Fitting a minibinder to a DUF306 protein

A surface that mixes charged and oily side chains poses an awkward chemical problem: a binder has to cover the nonpolar parts without stripping water from polar groups that get no partner in return. This site, on a DUF306 domain-containing protein from Sulfurovum sp., was such a surface, with lysines and glutamates close to aromatic rings, serines and a valine.

Target sequence: MYKHRLLFSFFTILLTQISFAMPQINGNWHIRVIDGMDVRKARAILDFDMNKSKLTGFDGCNRISATLVNFTKQAIYTPNLLSTHMACRTAVHTWTRKRLHETLKESFYIKKETKYGIEGITIKSVHHELFLKKMGRNVKQN

Starting minibinder, 64 residues long: EEEDDEGEEDTEEDLEREDELFEALMAVGSDVEAVYRRALEFSDKYDLKTRVIRRALKRYYEAQ

Predicted starting complex, target first:
């Protein structure tokens, strides 16, 4: 009977889930997929500045900003979400804004992964999953 | 859309559910994916307000 060998195996899987340093998520990210839906047309963007604990971006309709509070290296809360009040252009813009706001308010964790053939990050909250691609260097000139 | 739950008073049920969720999250351990799955299960069962979920997660992380 090999029951005791299995117990030793459980003690050896300590370090399989490594989330690397927060500077790897700094910069501008295009939100491409929310909850399995292609939302690229909404042109939603998140800009993480972990050195200043700030999030800025565009939710598909409005400019947003928030303070980032880290519970861990992976888990983030945004207590002071602020938004402008411009009208949304179409249903996909409204749909994107709503789910992005819910994500930020619920708290979320971030992991690096490849999805849809693209290297990026996934933001996962209680109710939502977002996939984002790092934007090119030309985006930051404004 | 207005997000008013930050300014609302908690009901007795809100406080009770927060404590219950916190204890359930502590029982999950350190697997962050499993923690968020358990929070979703709780939220779906009890139709929790966002601030209740957020406070329980904050307490869970602070206890780590």
């Amino acid at each position: 009977m090999y029951k005791h060998r299995l117990l030793f195996s459980f003690f050896t899987i300590l370090l399989t889930q490594i989330s690397f340093a927060m500077p790897q998520i700094n910069g501008n990210w295009h939100i491409r997929v929310i909850d399995g839906m292609d939302v690229r047309k909404a042109r939603a963007i998140l800009d993480f500045d972990m050195n200043k604990s700030k999030l800025t971006g565009f939710d598909g309709c409005n400019r947003i900003s928030a303070t980032l509070v880290n519970f861990t290296k992976q888990a983030i809360y945004t207590p002071n979400l602020l938004s402008t009040h411009m009208a949304c252009r179409t249903a996909v813009h409204t749909w994107t804004r709503k789910r992005l706001h819910e994500t930020l308010k619920e708290s979320f964790y971030i992991k690096k992964e490849t999805k849809y053939g693209i290297e990026g990050i996934t933001i996962k909250s209680v109710h939502h999953e977002l996939f984002l691609k790092k934007m090119g260097r030309n985006v930051k000139q404004n | 859309e207005e997000e008013d739950d930050e300014g609302e008073e908690d009901t007795e049920e809100d406080l009770e559910r927060e404590d219950e969720l916190f204890e359930a999250l502590m029982a999950v351990g350190s697997d962050v994916e499993a923690v968020y799955r358990r929070a979703l299960e709780f939220s779906d069962k009890y139709d929790l307000k966002t601030r209740v979920i957020r406070r329980a997660l904050k307490r869970y992380y602070e206890a780590q």

All the structures and outcomes described here were predicted by computation, and none was measured in an experiment.

In the starting model, the binder's second helix lay against target residues Ser107 to Tyr109 and Ser125 to His127. Its third helix ran from the target's Lys105 and Glu106 toward the loop carrying Phe71. Each mutant was made from the best design so far, called the parent sequence, and was judged against it.

1. Aspartate in place of the binder's Glu3 was expected to make little difference. In the loop at the start of the chain, glutamate had formed a salt bridge with target Lys105, which the shorter aspartate hardly reached. Binder Leu40 also lost contact with target His127. The salt bridge apparently counted for little, and the parent sequence was unchanged.

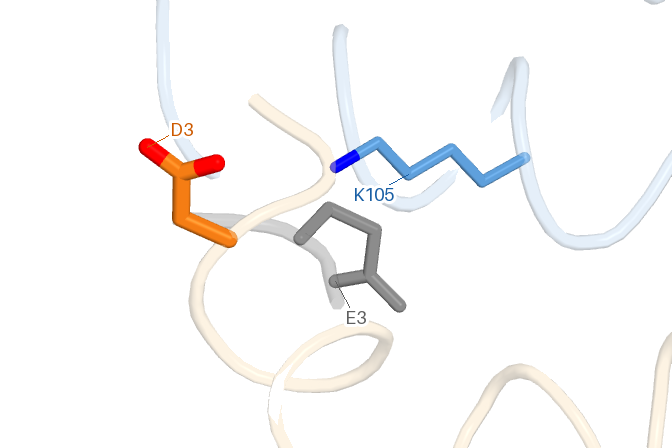
Aspartate (orange) in place of binder Glu3 (gray), with target Lys105 (blue). These views use one predicted model apiece and draw its polar contacts as dashes; the text goes by what most predictions agree on, which may be fewer bonds.

2. Isoleucine in place of Thr50, in the binder's third helix, was expected neither to help nor to hurt. Threonine had rested against target Lys105 and Glu106, and isoleucine kept those contacts while reaching Glu102. Extra hydrocarbon may offer little against such flexible, charged side chains. The swap was not kept.

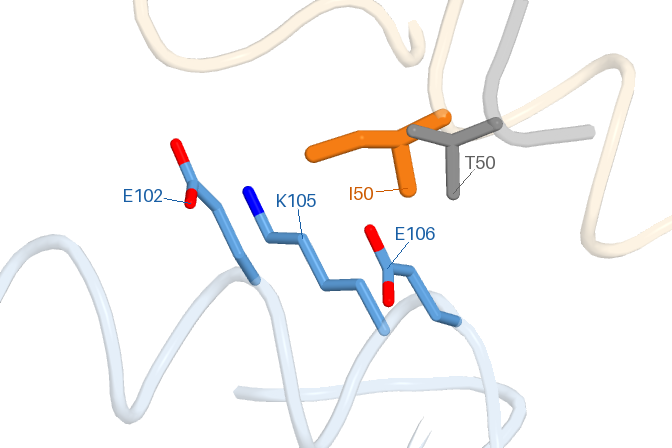
Isoleucine in place of binder Thr50, beside target Glu102, Lys105 and Glu106.

3. Phenylalanine in place of Tyr61, near the end of the binder's third helix, was expected to help. Either ring sat against target Phe71, Thr72 and Ala75, while elsewhere binder Val32 gained a contact with target Gln74. The swap removed only a hydroxyl, so this largely nonpolar patch may have preferred a ring with no polar group to satisfy. This mutant became the parent sequence.

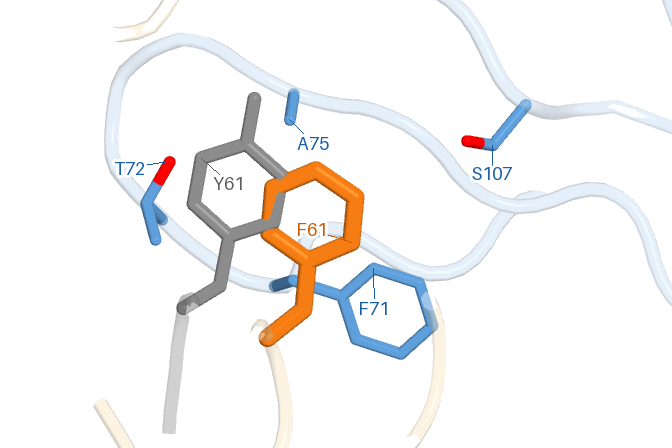
Phenylalanine in place of binder Tyr61, with target Phe71, Thr72, Ala75 and Ser107.

4. Glutamate in place of the binder's Leu57 was expected to hurt badly. This third-helix leucine had only grazed target Glu106, Ser107 and Val126, yet the mutant could not be placed reliably on the target. Such light contacts did not explain so large a loss. A negative charge near Glu106 may have been unwelcome, or leucine may have supported the binder's own fold. Leucine stayed.

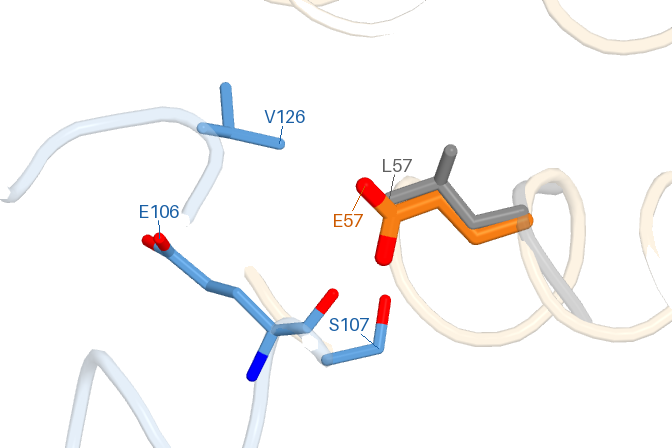
Glutamate in place of binder Leu57, laid onto the parent's pose beside target Glu106, Ser107 and Val126.

5. Tyrosines in place of the binder's Glu1 and Arg54 were expected to hurt a great deal. Glu1, at the tip of the chain, had just brushed target His85, while Arg54 in the third helix had lain against target Tyr77 and Lys105. No dependable arrangement of the complex emerged. A rigid ring may have been a poor substitute for the long, flexible arginine, but the swaps were not separated, and both were dropped.

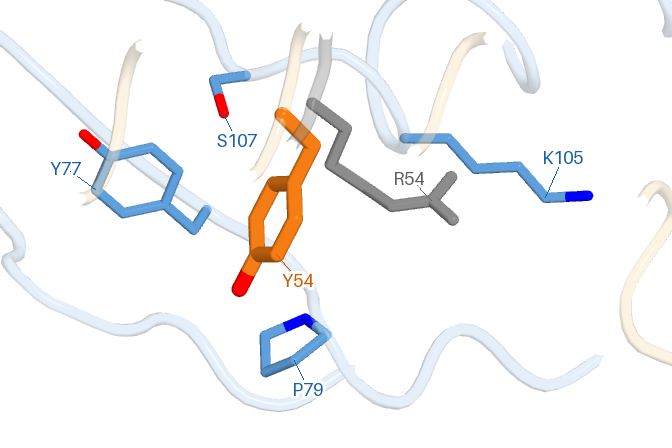
Tyrosine in place of binder Arg54, with target Tyr77, Pro79, Lys105 and Ser107.

6. Phenylalanine in place of the binder's Tyr36, with histidine in place of Phe61, was expected to hurt severely. In the second helix, the new ring still touched target Ser107, Phe108, Tyr109, Ser125 and Val126, but without a hydroxyl it lost the hydrogen bonds to Ser107 and the backbone of Phe108. Histidine kept the contacts with target Phe71, Thr72 and Ala75, using a more polar ring. Either change could have contributed, and neither was kept.

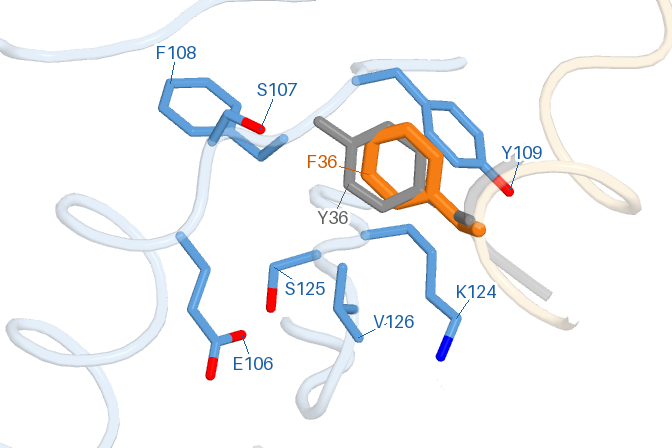
Phenylalanine in place of binder Tyr36, among target residues including Ser107, Phe108, Tyr109 and Val126.

7. Lysine in place of Leu57 and arginine in place of Lys58, neighbors in the binder's third helix, were expected to hurt greatly. Leu57 had skimmed target Glu106, Ser107 and Val126, and Lys58 had leaned on target Phe71 and Tyr77. The mutant's position on the target was uncertain, and it was set aside. Together with the glutamate result, this suggested that position 57 disliked either charge, though the arginine may have shared the blame.

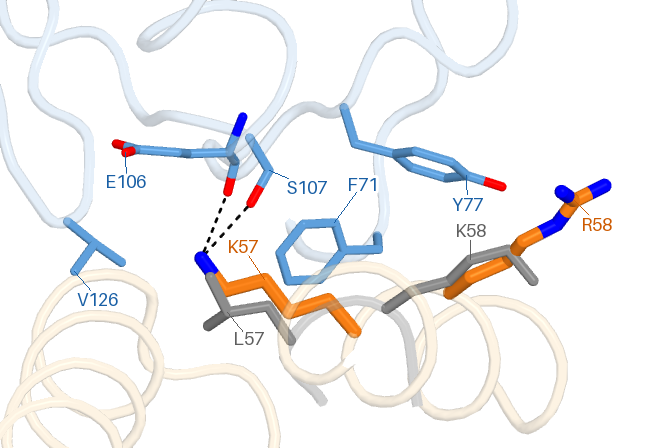
Lysine and arginine in place of binder Leu57 and Lys58, with target Phe71, Tyr77, Glu106, Ser107 and Val126.

8. In the binder's second helix, lysine in place of Glu33 and glutamate in place of Ala39 were expected to hurt badly. Glu33 had rested on target Tyr109 and formed a salt bridge with target Lys111, while Ala39 had met target Val126. The mutant found no convincing fit and was discarded. Lysine facing lysine could have caused repulsion, and a carboxylate against valine could also have been costly.

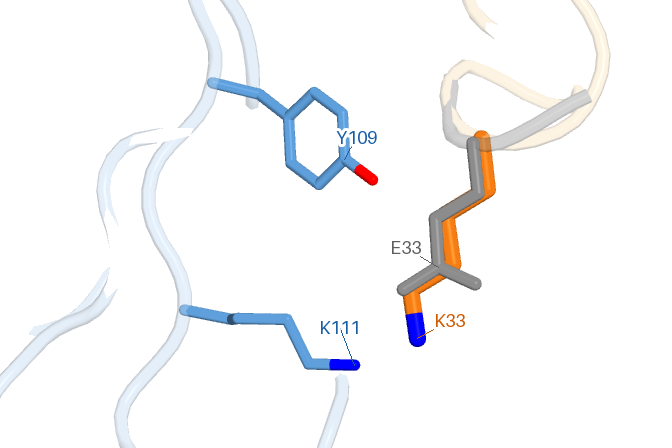
Lysine in place of binder Glu33, laid onto the parent's pose beside target Tyr109 and Lys111.

9. Histidine in place of the binder's Phe61, this time alone, was expected to hurt. The smaller, more polar ring held on to target Phe71 but lost Thr72 and Ala75, and binder Val32 lost target Gln74. Phenylalanine stayed. The setback was milder than in mutant 6, which implied that removing the hydroxyl from binder Tyr36 had added to the damage there.

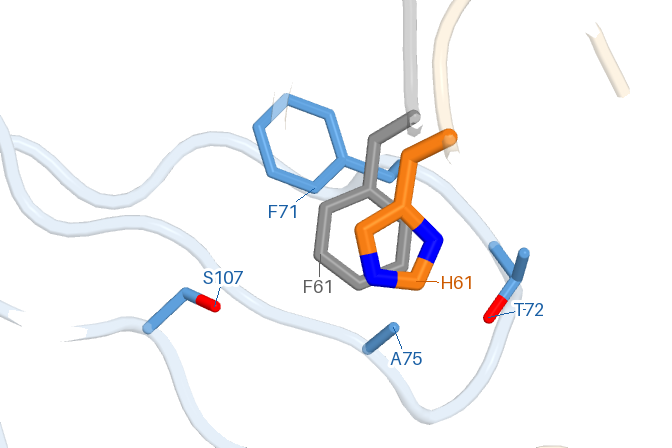
Histidine in place of binder Phe61, with target Phe71, Thr72, Ala75 and Ser107.

10. Methionine in place of the binder's Tyr36 and tryptophan in place of Arg54 were expected to hurt severely. Tyrosine had supplied a broad ring face and hydrogen bonds to target Ser107 and Phe108, which methionine could not reproduce. Tryptophan put a bulky, neutral group where arginine had met target Tyr77 and Lys105. With no trustworthy model of the complex, their shares of the loss were unclear. The parent sequence stood.

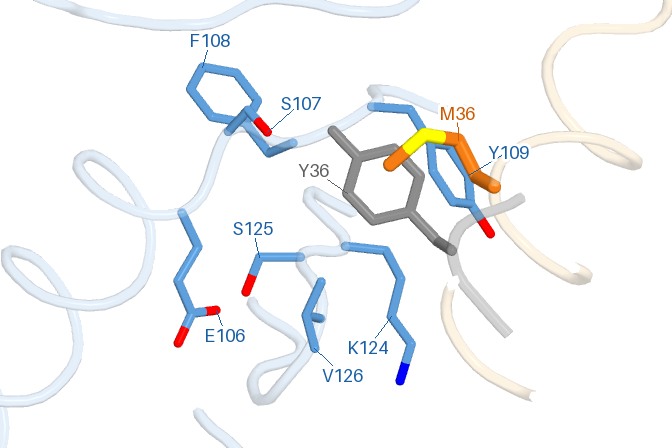
Methionine in place of binder Tyr36, among target residues including Ser107, Phe108, Tyr109 and Val126.

11. Pairing methionine in place of the binder's Val32 with isoleucine in place of Glu33 was expected to hurt greatly. Methionine kept valine's contact with target Tyr109 and traded Gln74 for Ala75. Isoleucine scarcely reached Tyr109 and could not form the salt bridge to target Lys111. The disturbance seemed to spread along the second helix, as binder Tyr36 lost its packing against target Ser107 and its hydrogen bond to the Phe108 backbone. Neither swap was retained.

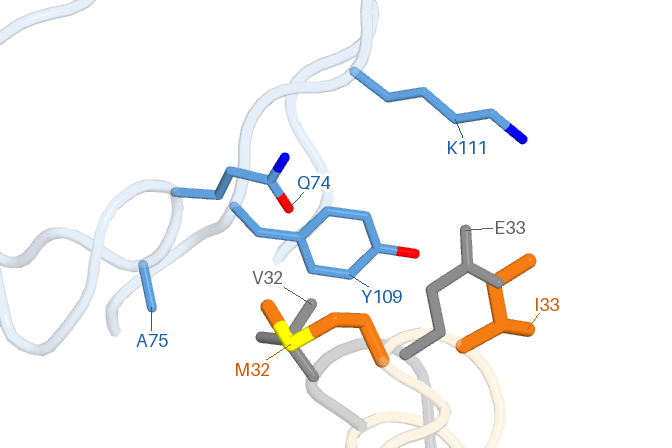
Methionine and isoleucine in place of binder Val32 and Glu33, with target Gln74, Ala75, Tyr109 and Lys111.

12. With methionine in place of the binder's Glu3, no real change was expected. In this parent sequence the glutamate had no lasting contact with the target, and methionine only brushed target Lys105. Binder Val32 lost target Gln74 at no evident cost. This loop position again seemed tolerant, and the swap was left behind.

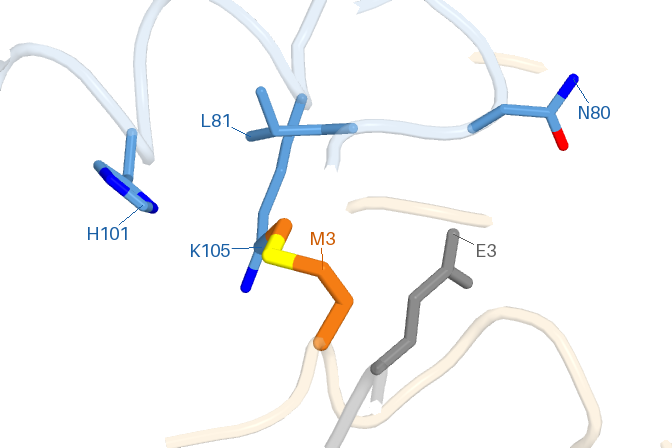
Methionine in place of binder Glu3, with target Asn80, Leu81, His101 and Lys105.

13. Isoleucine in place of the binder's Glu33, now with valine in place of Leu57, was expected to hurt a great deal. The first swap removed the charged partner of target Lys111. The second put a shorter side chain, less suited to helices, near target Glu106, Ser107 and Val126. Either might explain why no reliable placement was found, and both were dropped.

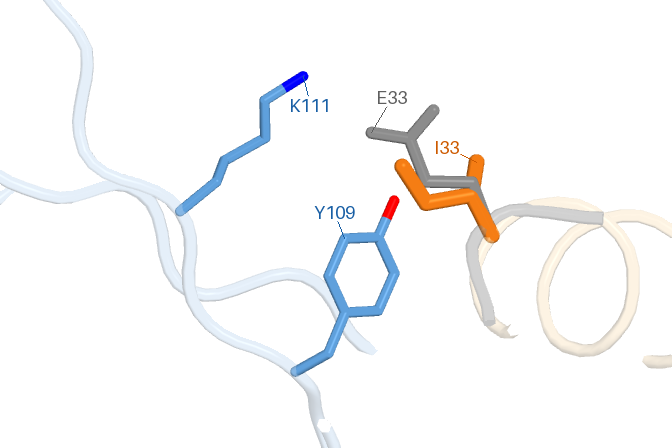
Isoleucine in place of binder Glu33, laid onto the parent's pose beside target Tyr109 and Lys111.

14. Asparagine in place of the binder's Leu40 and glycine in place of Phe61 were expected to hurt. In the second helix, asparagine kept leucine's contact with target Val126 and added a hydrogen bond to its backbone. Glycine made only faint contact with target Phe71 and Thr72, although binder Tyr36 now reached target Ala75 and binder Leu57 settled against Phe71. Losing the ring plausibly outweighed those gains. The parent sequence remained.

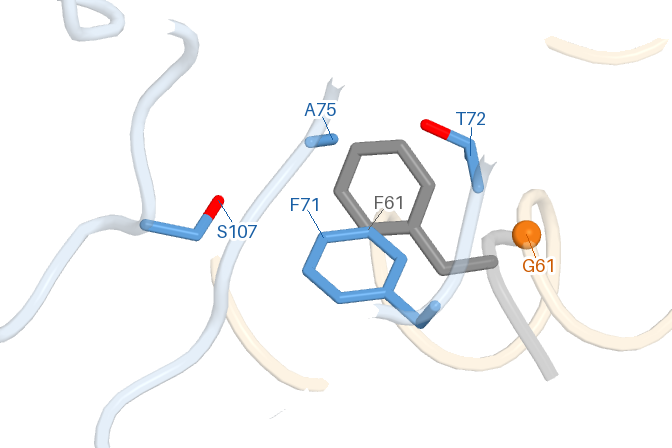
Glycine in place of binder Phe61, with target Phe71, Thr72, Ala75 and Ser107.

15. Aspartate in place of the binder's Glu1 and isoleucine in place of Val32 were expected to help. Position 1 gave up its glancing contact with target His85, and position 32 stayed on target Tyr109 but lost Gln74. The contacts did not explain the gain, though the larger isoleucine may have covered the tyrosine ring more fully. Both swaps entered the parent sequence.

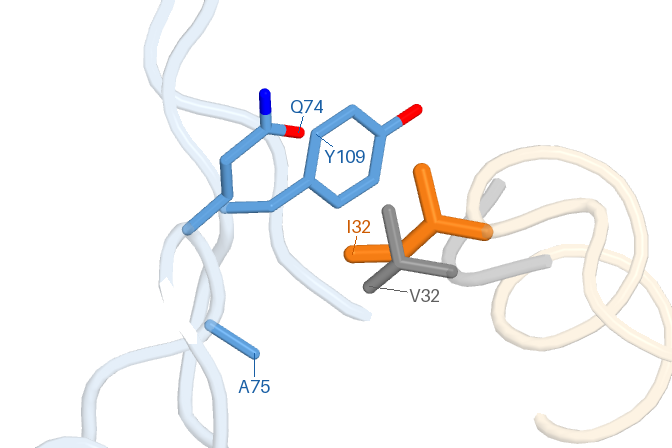
Isoleucine in place of binder Val32, with target Gln74, Ala75 and Tyr109.

16. On its own, leucine in place of the binder's Glu33 was expected to hurt badly. Glutamate had both lain against target Tyr109 and paired with Lys111, and without it the binder had no well-defined position on the target. Leucine offered hydrocarbon but no charge. Since the mutants carrying lysine or isoleucine here had also fared very poorly, the salt bridge was probably important. Glutamate stayed.

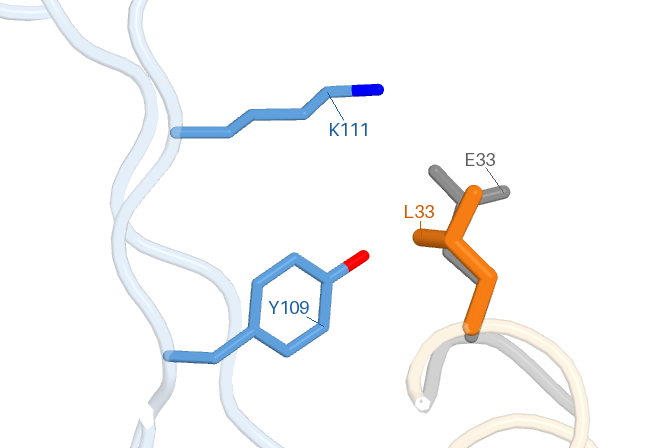
Leucine in place of binder Glu33, with target Tyr109 and Lys111.

17. Asparagine in place of the binder's Leu57, along with proline in place of Lys58, was expected to hurt severely. Leucine had lightly touched target Phe71, Glu106, Ser107 and Val126, and lysine had rested on Phe71. The mutant yielded no credible complex and was not kept. Proline interrupts a helix's backbone hydrogen bonding and asparagine is a poor helix former, so the third helix itself may have suffered.

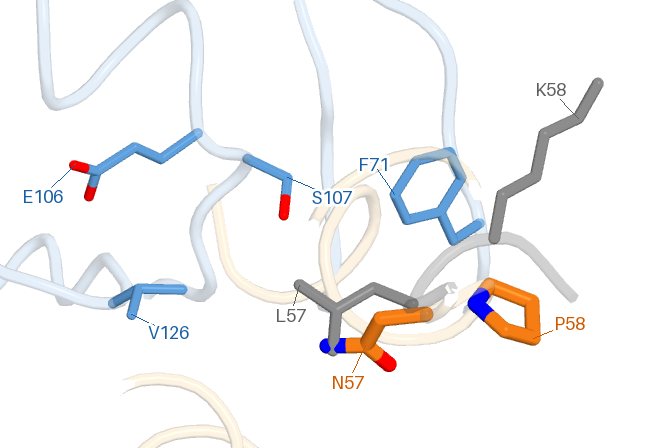
Asparagine and proline in place of binder Leu57 and Lys58, laid onto the parent's pose beside target Phe71, Glu106, Ser107 and Val126.

18. Lysine in place of Leu40 and leucine in place of Ser43, in the binder's second helix, were expected to help. Leu40 had sat against target Val126 and His127, which lysine only grazed. One turn along, the new leucine covered those residues, replacing serine's hydrogen bond to His127. Binder Ile32, Thr50 and Ile53 also gained contacts with target Ala75, Glu102 and Glu106, respectively. Moving the nonpolar side chain may have seated the helices better, though neither swap was tested alone. Both were kept.

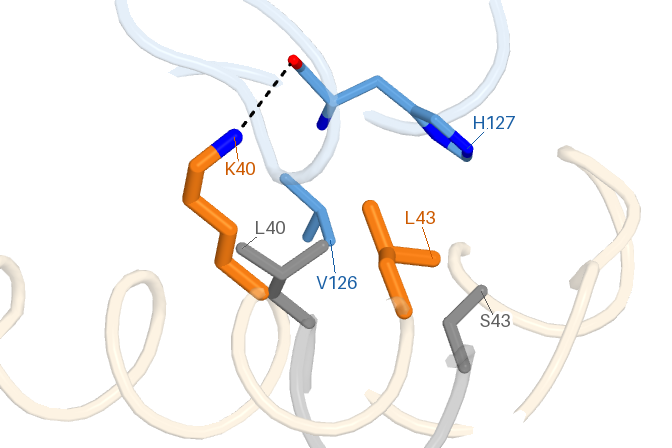
Lysine and leucine in place of binder Leu40 and Ser43, with target Val126 and His127.

Mutant 18 was the best design overall, predicted to be far better than the start, with a confidently modelled interface. It carried Asp1, Ile32, Lys40, Leu43 and Phe61.

Final sequence: DEEDDEGEEDTEEDLEREDELFEALMAVGSDIEAVYRRAKEFLDKYDLKTRVIRRALKRYFEAQ

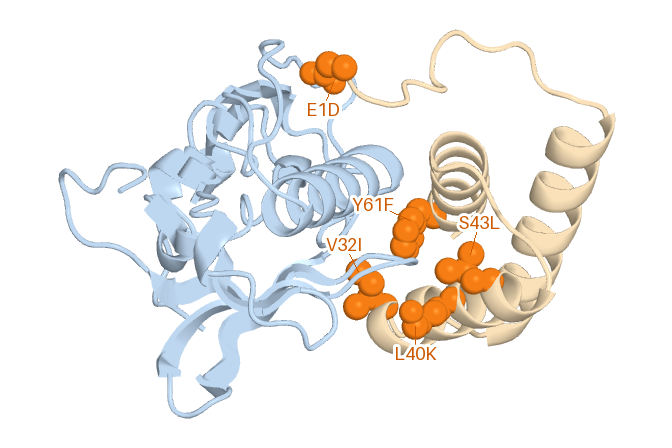
The whole final complex, with the target in pale blue, the binder in pale orange and the side chains that differ from the start as orange spheres.

Against this target, the predictions favored a few well-placed polar groups amid nonpolar packing. On the binder's second helix, that meant glutamate at 33 to pair with target Lys111, and tyrosine at 36 to hydrogen bond with target Ser107 and the Phe108 backbone. Around them, the best design had isoleucine at 32 on target Tyr109, alanine at 39 on Val126, and leucine at 43, introduced with lysine at 40, over Val126 and His127. On the third helix, the predictions favored phenylalanine at 61 against the target's Phe71 loop and an unchanged leucine at 57. Binder Arg54 and Lys58 lent long side chains to the interface, though neither was tested alone.

The swaps tried at binder positions 3 and 50 mattered little. The predictions argued against removing the negative charge at 33 or the hydroxyl at 36, using a more polar ring or glycine at 61, and bringing charge to 57, even though that leucine hardly touched the target.